A protein surface built from strands and neighboring helices poses a mixed chemical problem. Exposed backbone groups need hydrogen-bond partners at the right distance and angle, nonpolar side chains need a matching shape, and charged groups give up water reluctantly. Here a nanobody faces such a surface on stage V sporulation protein S from Streptomyces. All the structures and binding effects described are computed, and none was measured in a laboratory.

The target sequence is: MPPYSQYVTTKKPLSEETQMKRKEGEDITVLVKSSTAATSLGSMLARSIYEGKRVTLRAVGASAVNQAAKSIAIAQGFAGPRGHDLWVKPHFFDSDIAGKKVTGVAFRVVDHA

The starting nanobody is: QVQLQESGGGLVQPGGSLRLSCAASGLSVEFYSVGWFRQAPGKEREFVAMIRNDDDSTDYADSVKGRFTISRDNGKNTVYLQMDSLKPEDTAVYYCAAVLSSRRTLRNPNYYSSWGQGTQVTVSS

Numbering runs sequentially along each chain, without an antibody numbering scheme. Mutations are always in the binder, and target residues are labelled as such. Each variant is made from, and compared with, the best design so far, called the incumbent.

At the start, F31 in the binder's CDR1 loop nestles among target V30, T36, S40, L41 and M44, while E30 hydrogen-bonds to target T36. In CDR2, N53 pairs its backbone with that of target L31, D54 rests on target T29, and D56 forms a salt bridge with target K33. In CDR3, L100 and S102 lie against target I28, and S102 also bonds to the backbone of target T29.

The first variant is G26S/D55S. G26 has no steady contact, and D55 only grazes target L31, R58, S95 and I97. The pair is predicted to strengthen binding and becomes the incumbent. S26 finds no partner, S55 brushes target L31 and I97, and S102 loses its packing against target I28, so the contacts do not explain the gain.

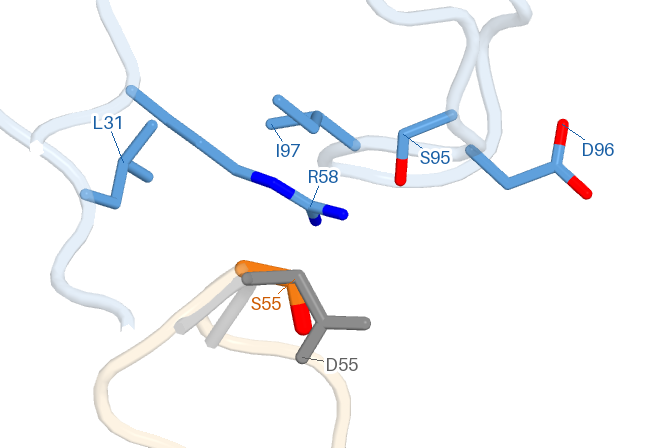
D55S is shown with the old side chain in gray, the new one in orange, and target L31, R58, S95, D96 and I97 in blue. Here and below, any dashes link polar atoms that lie close in one sampled model; some don't hold up in repeat predictions, and the text doesn't count them.

D54S/R104S changes the aspartate resting on target T29 and a CDR3 arginine with no lasting partner. This variant underperforms in silico. S54 packs against target L31 and bonds to its backbone, while S104 stays free. N53 gains a bond to the backbone of target T29, and the L100 backbone gains one to target K53. However, N53 loses its backbone pairing with target L31 and D56 loses its salt bridge, which may outweigh the gains.

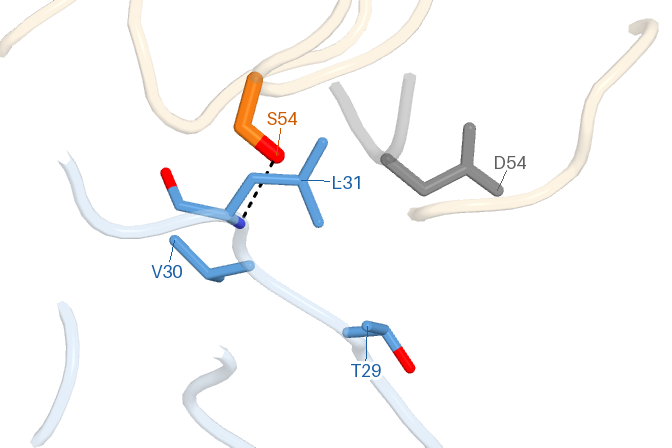
D54S appears beside target T29, V30 and L31, with the old binder laid onto the new pose.

D54S/S55D again replaces the aspartate on target T29, along with the serine that brushes target L31 and I97. The modelled interaction gets weaker. S54 still rests on target T29, and D55 lightly meets target L31, R58 and S95. Such similar contacts offer no clear reason for the decline.

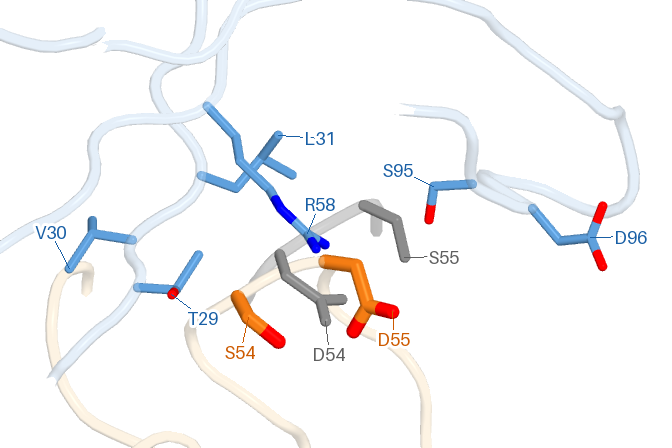
D54S/S55D is drawn with target T29, L31, R58 and S95.

In D54S/T105N, the same mutation beside target T29 accompanies one at a CDR3 threonine with no steady contact. Predicted binding is essentially unchanged, so the incumbent stays. The pose shifts and S54 adds a backbone pairing to its packing on target T29, while N105 remains unengaged. An extra hydrogen bond need not bring a net benefit, since its partners must first give up their bonds to water.

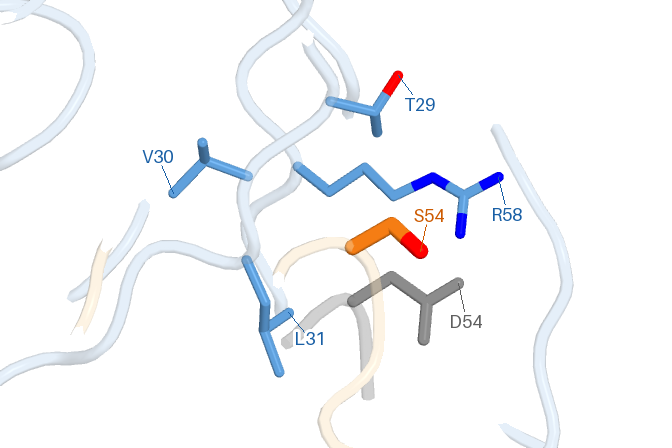
D54S is shown near target T29, V30, L31 and R58.

F31W/D54L enlarges the ring seated among target T36, S40, L41 and M44 and makes the residue on target T29 nonpolar. It is predicted to diminish binding sharply. No reliable pose emerges, so new contacts cannot be assigned. Tryptophan may be too bulky for the phenylalanine's niche, though leucine could share the blame.

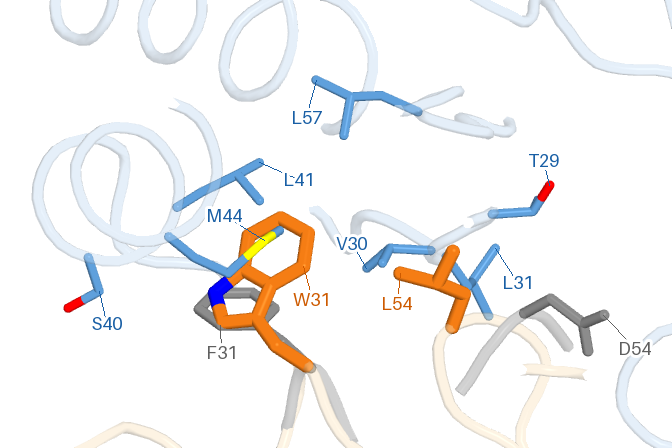
F31W/D54L is laid onto the earlier pose, near target T29, L31, S40, L41 and M44.

E30Q/L100V neutralizes the glutamate bonded to target T36 and shortens the leucine lying against target I28 and M44. The calculation strongly disfavors it and cannot place the binder with confidence. Glutamine may be a poorer hydrogen-bond acceptor here, or valine may fall short of the nonpolar patch.

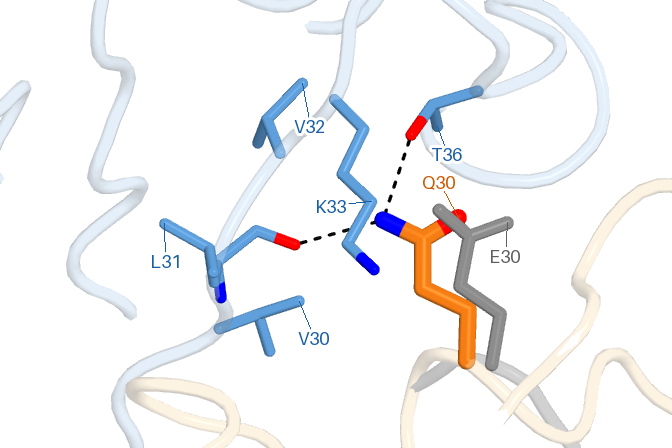
E30Q is shown with target V30, L31, K33 and T36.

S55D/T105N alters the serine grazing target L31 and I97 and the unengaged CDR3 threonine. This combination is predicted to boost binding, and the new incumbent carries G26S/T105N relative to the start. The restored D55 skims target L31, R58, S95 and I97, and N105 has no steady partner. Elsewhere, N53 gains a hydrogen bond to the backbone of target T29, suggesting an indirect benefit from how the loops settle.

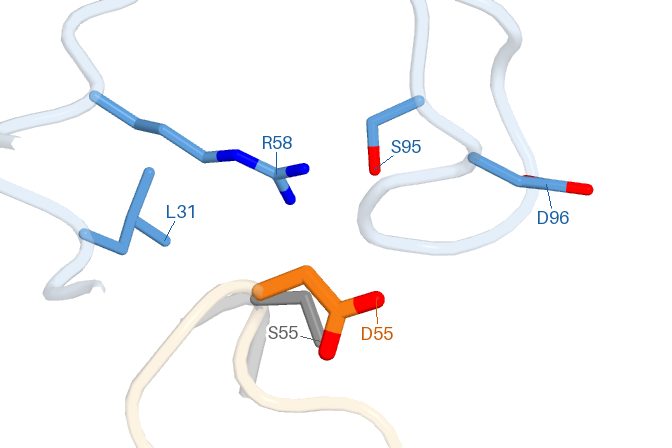
S55D appears beside target L31, R58, S95 and D96.

On this background comes D54S/R104S. D54 rests on target T29 and bonds through its backbone to target R58, while R104 has no stable contact. The variant outperforms the incumbent in silico, and both mutations are kept. S54 preserves the aspartate's contacts, S104 bonds to target E24 through both backbone and side chain, and S102 gains a bond to the backbone of target D27. A small hydroxyl residue may let CDR3 settle closer. Yet the same pair was disfavored when the binder had S55 and T105, so its value evidently depends on its neighbors.

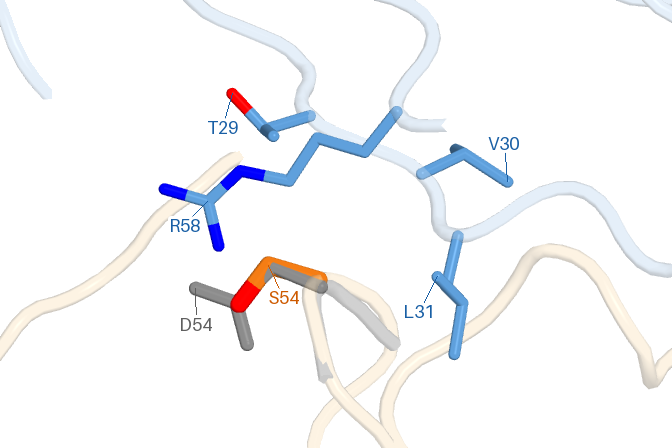
D54S is drawn with target T29, V30, L31 and R58.

S54D/S104G changes the serine contacting target T29 and R58 and the serine bonded to target E24. It is predicted to weaken binding. D54 keeps the same partners, but G104 lets go of the target, S101 loses its hold on target G25, and S102 loses a bond to the backbone of target D27. These losses cluster in CDR3, which suggests that glycine's missing hydroxyl or extra flexibility matters, although its effect is not isolated.

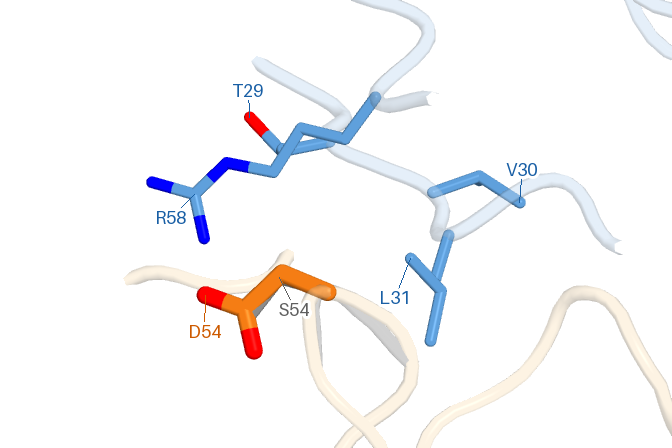
S54D is shown beside target T29, V30, L31 and R58.

F31R/S102D introduces charges at the ring seated between target V30 and the helix bearing target M44, and at the serine bonded to the backbone of target D27 and T29. The modelled interaction gets much weaker, with no dependable pose. Burying arginine in a largely nonpolar niche is probably costly, and aspartate cannot replace a hydroxyl as a hydrogen-bond donor.

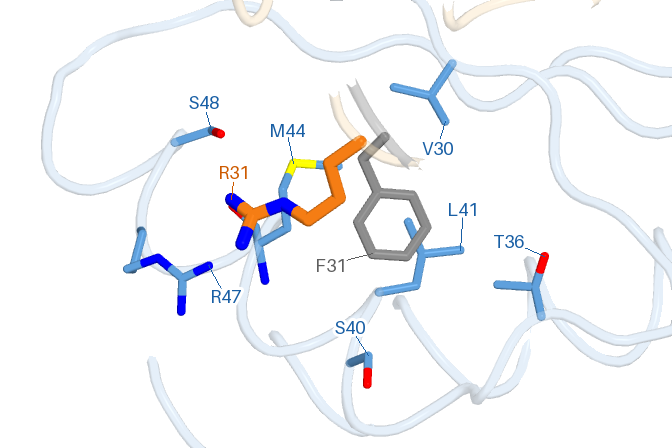
F31R is laid onto the earlier pose among target V30, T36, S40, L41 and M44.

F31Y/D55Q adds a hydroxyl to that same ring and neutralizes the aspartate skimming target L31, R58 and S95. The variant underperforms badly in silico, and its placement is uncertain. The niche may lack room or a partner for even a hydroxyl, but a contribution from D55Q cannot be excluded.

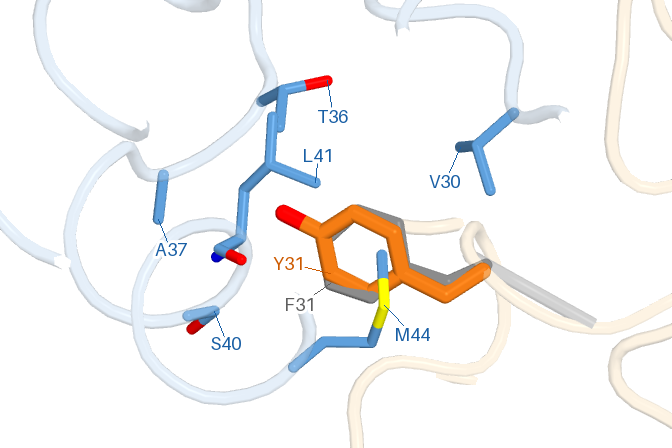
F31Y is overlaid on the earlier pose with target V30, T36, S40, L41 and M44.

D56E/S104G lengthens the acid paired with target K33 and removes the side chain bonded to target E24. Binding is predicted to weaken greatly. E56 keeps the salt bridge and leans on target L31, but G104 has no steady contact and the pose shifts. R103 gains a salt bridge to target D27 and S102 packs against target T29. Meanwhile, N53 loses its bond to target T29, L100 its packing on target M44, and S101 its packing on target G25. The new contacts apparently cannot repay the disturbed fit.

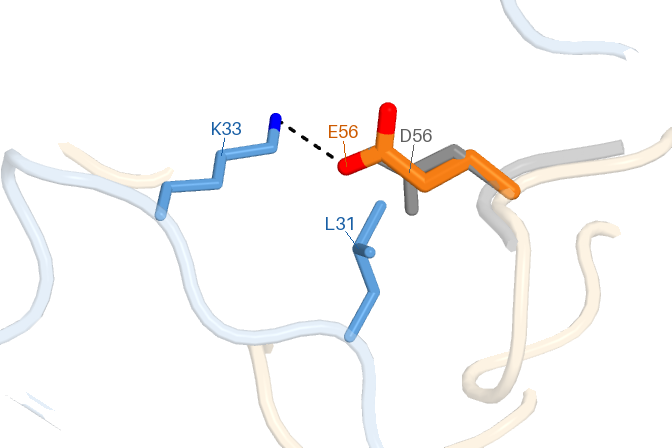
D56E appears with target L31 and K33.

E30D/S101K shortens the acid bonded to target T36 and replaces the serine that sits against target G25 and bonds to its backbone. This pair is heavily disfavored by the calculation, leaving no trustworthy pose. Aspartate may not reach the threonine, and lysine may be too long for a position so near the target's main chain.

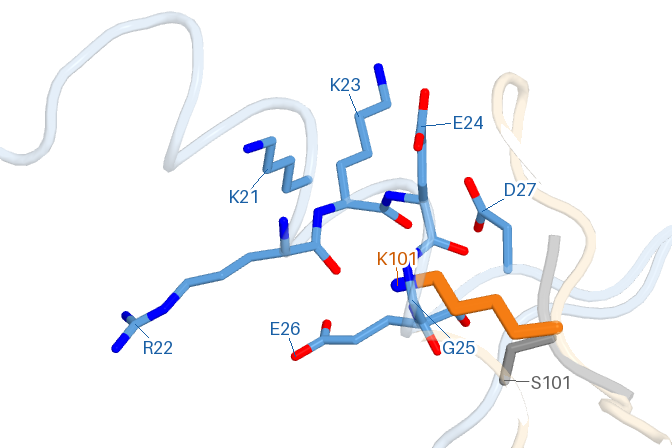
S101K is laid onto the earlier pose beside target K21 through D27.

S101R/S104T replaces the serines that hold target G25 and E24, respectively. It is predicted to diminish binding greatly. R101 only skims target G25 through I28, and T104 makes no steady contact. N53 and S102 also lose bonds to the backbone of target T29 and D27. Added bulk plausibly keeps CDR3 from seating, even though threonine retains a hydroxyl.

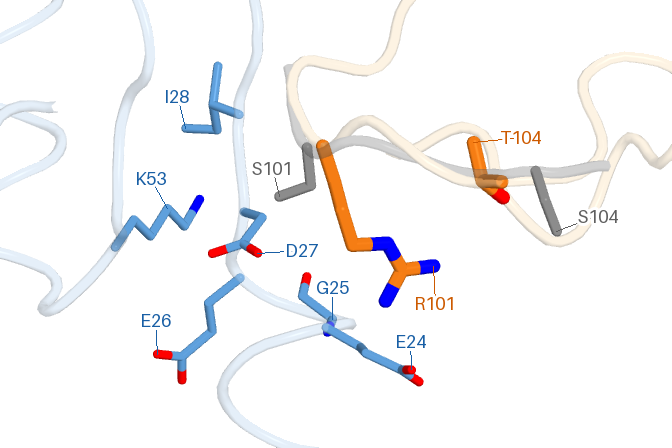
S101R/S104T is drawn with target E24 through I28 and target K53.

F31W/N53W puts tryptophan in place of both the ring against target M44 and the asparagine bonded to the backbone of target T29 and L31. The modelled interaction becomes far weaker, and no convincing pose is found. Either large ring could crowd its site, and W53 also lacks the amide that suits an exposed strand.

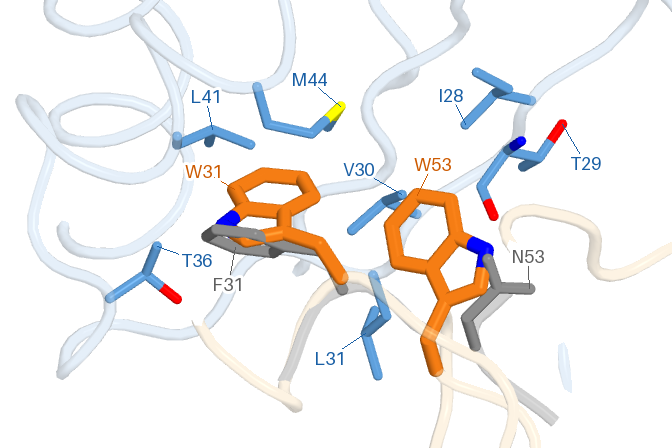
F31W/N53W is overlaid on the earlier pose near target T29, V30, L31, L41 and M44.

S54N/D56L enlarges the serine contacting target T29 and R58 and removes the charge paired with target K33. The calculation disfavors it by a wide margin and leaves the pose unresolved. Leucine cannot form the salt bridge, a likely cost, while the effect of asparagine cannot be separated.

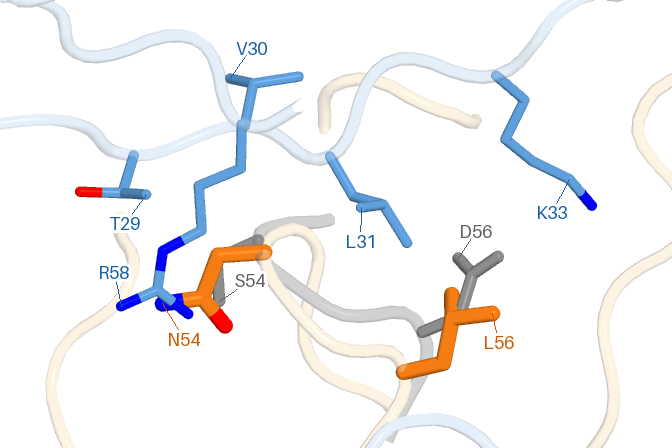
S54N/D56L is shown with target T29, L31, K33 and R58.

R103Q/Y111D changes peripheral CDR3 residues: R103 grazes target K21, E24 and G25, and Y111 grazes target K21. It is predicted to weaken binding severely. Neither new residue holds a contact, and the pose shifts. N53 and S101 lose their bonds to the backbone of target T29 and G25, and L100 leaves target M44. The original residues may support the loop's shape, or the more negative loop may sit poorly beside target E24 and D27.

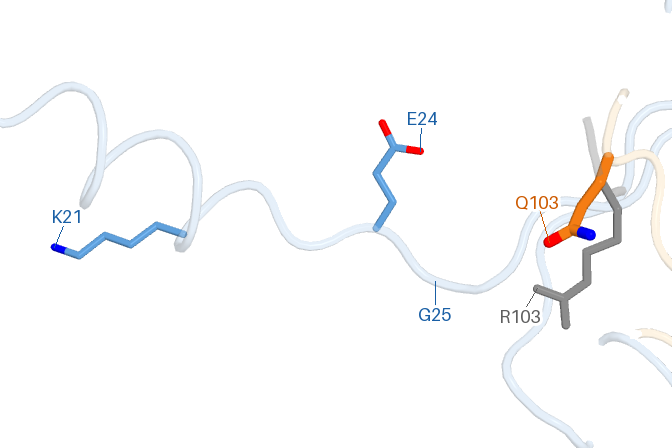
R103Q appears near target K21, E24 and G25.

S28R/L100M replaces a CDR1 serine that brushes target S40 and the leucine against target I28 and M44. In silico, the variant underperforms by a large margin, with no reliable placement. Flexible methionine may fit the patch less well than branched leucine, or arginine may crowd the nearby helix.

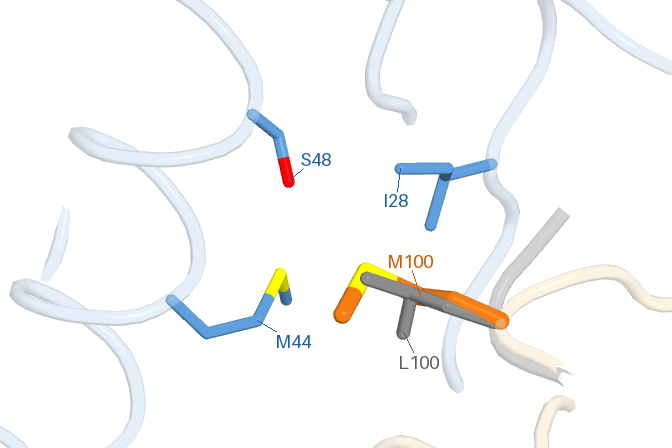
L100M is laid onto the earlier pose beside target I28, M44 and S48.

The best design overall is therefore G26S/D54S/R104S/T105N, which is predicted to bind far more strongly than the starting nanobody and has a confidently modelled interface.

Its sequence is: QVQLQESGGGLVQPGGSLRLSCAASSLSVEFYSVGWFRQAPGKEREFVAMIRNSDDSTDYADSVKGRFTISRDNGKNTVYLQMDSLKPEDTAVYYCAAVLSSRSNLRNPNYYSSWGQGTQVTVSS

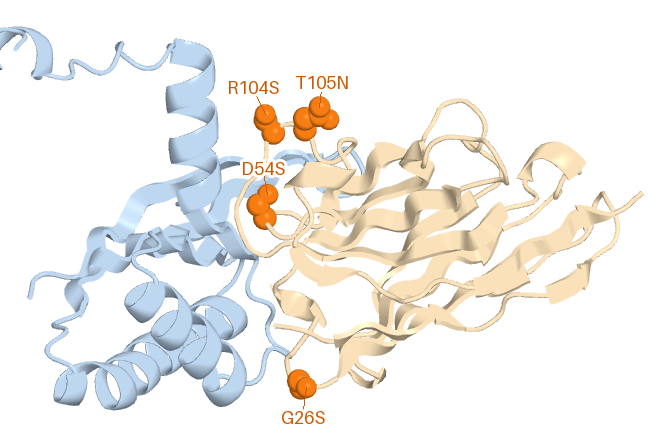
The final complex is shown with the target in pale blue, the binder in pale orange, and the side chains that differ from the start as orange spheres.

The predictions favor a binder that combines closely fitted nonpolar anchors with small polar residues along the target's backbone. The anchors are phenylalanine at 31, against target V30, L41 and M44, and leucine at 100, against target I28 and M44. Asparagine at 53 follows the strand at target T29 and L31, while serines at 101, 102 and 104 engage target G25, D27, T29 and E24. Glutamate at 30 reaches target T36, and aspartate at 56 pairs with target K33. Position 54 can make the same contacts with serine or aspartate, and serine is favored only in certain combinations.

The calculations argue against enlarging the ring at 31 or making it polar, reshaping the leucine at 100, altering the acids at 30 and 56, adding bulk at 53, or replacing the CDR3 serines with larger residues or, at 104, glycine. Even the lightly touching R103 and Y111 appear worth keeping. Because the mutations came in pairs, these preferences are inferences, and each is best judged in the context of the surrounding loop.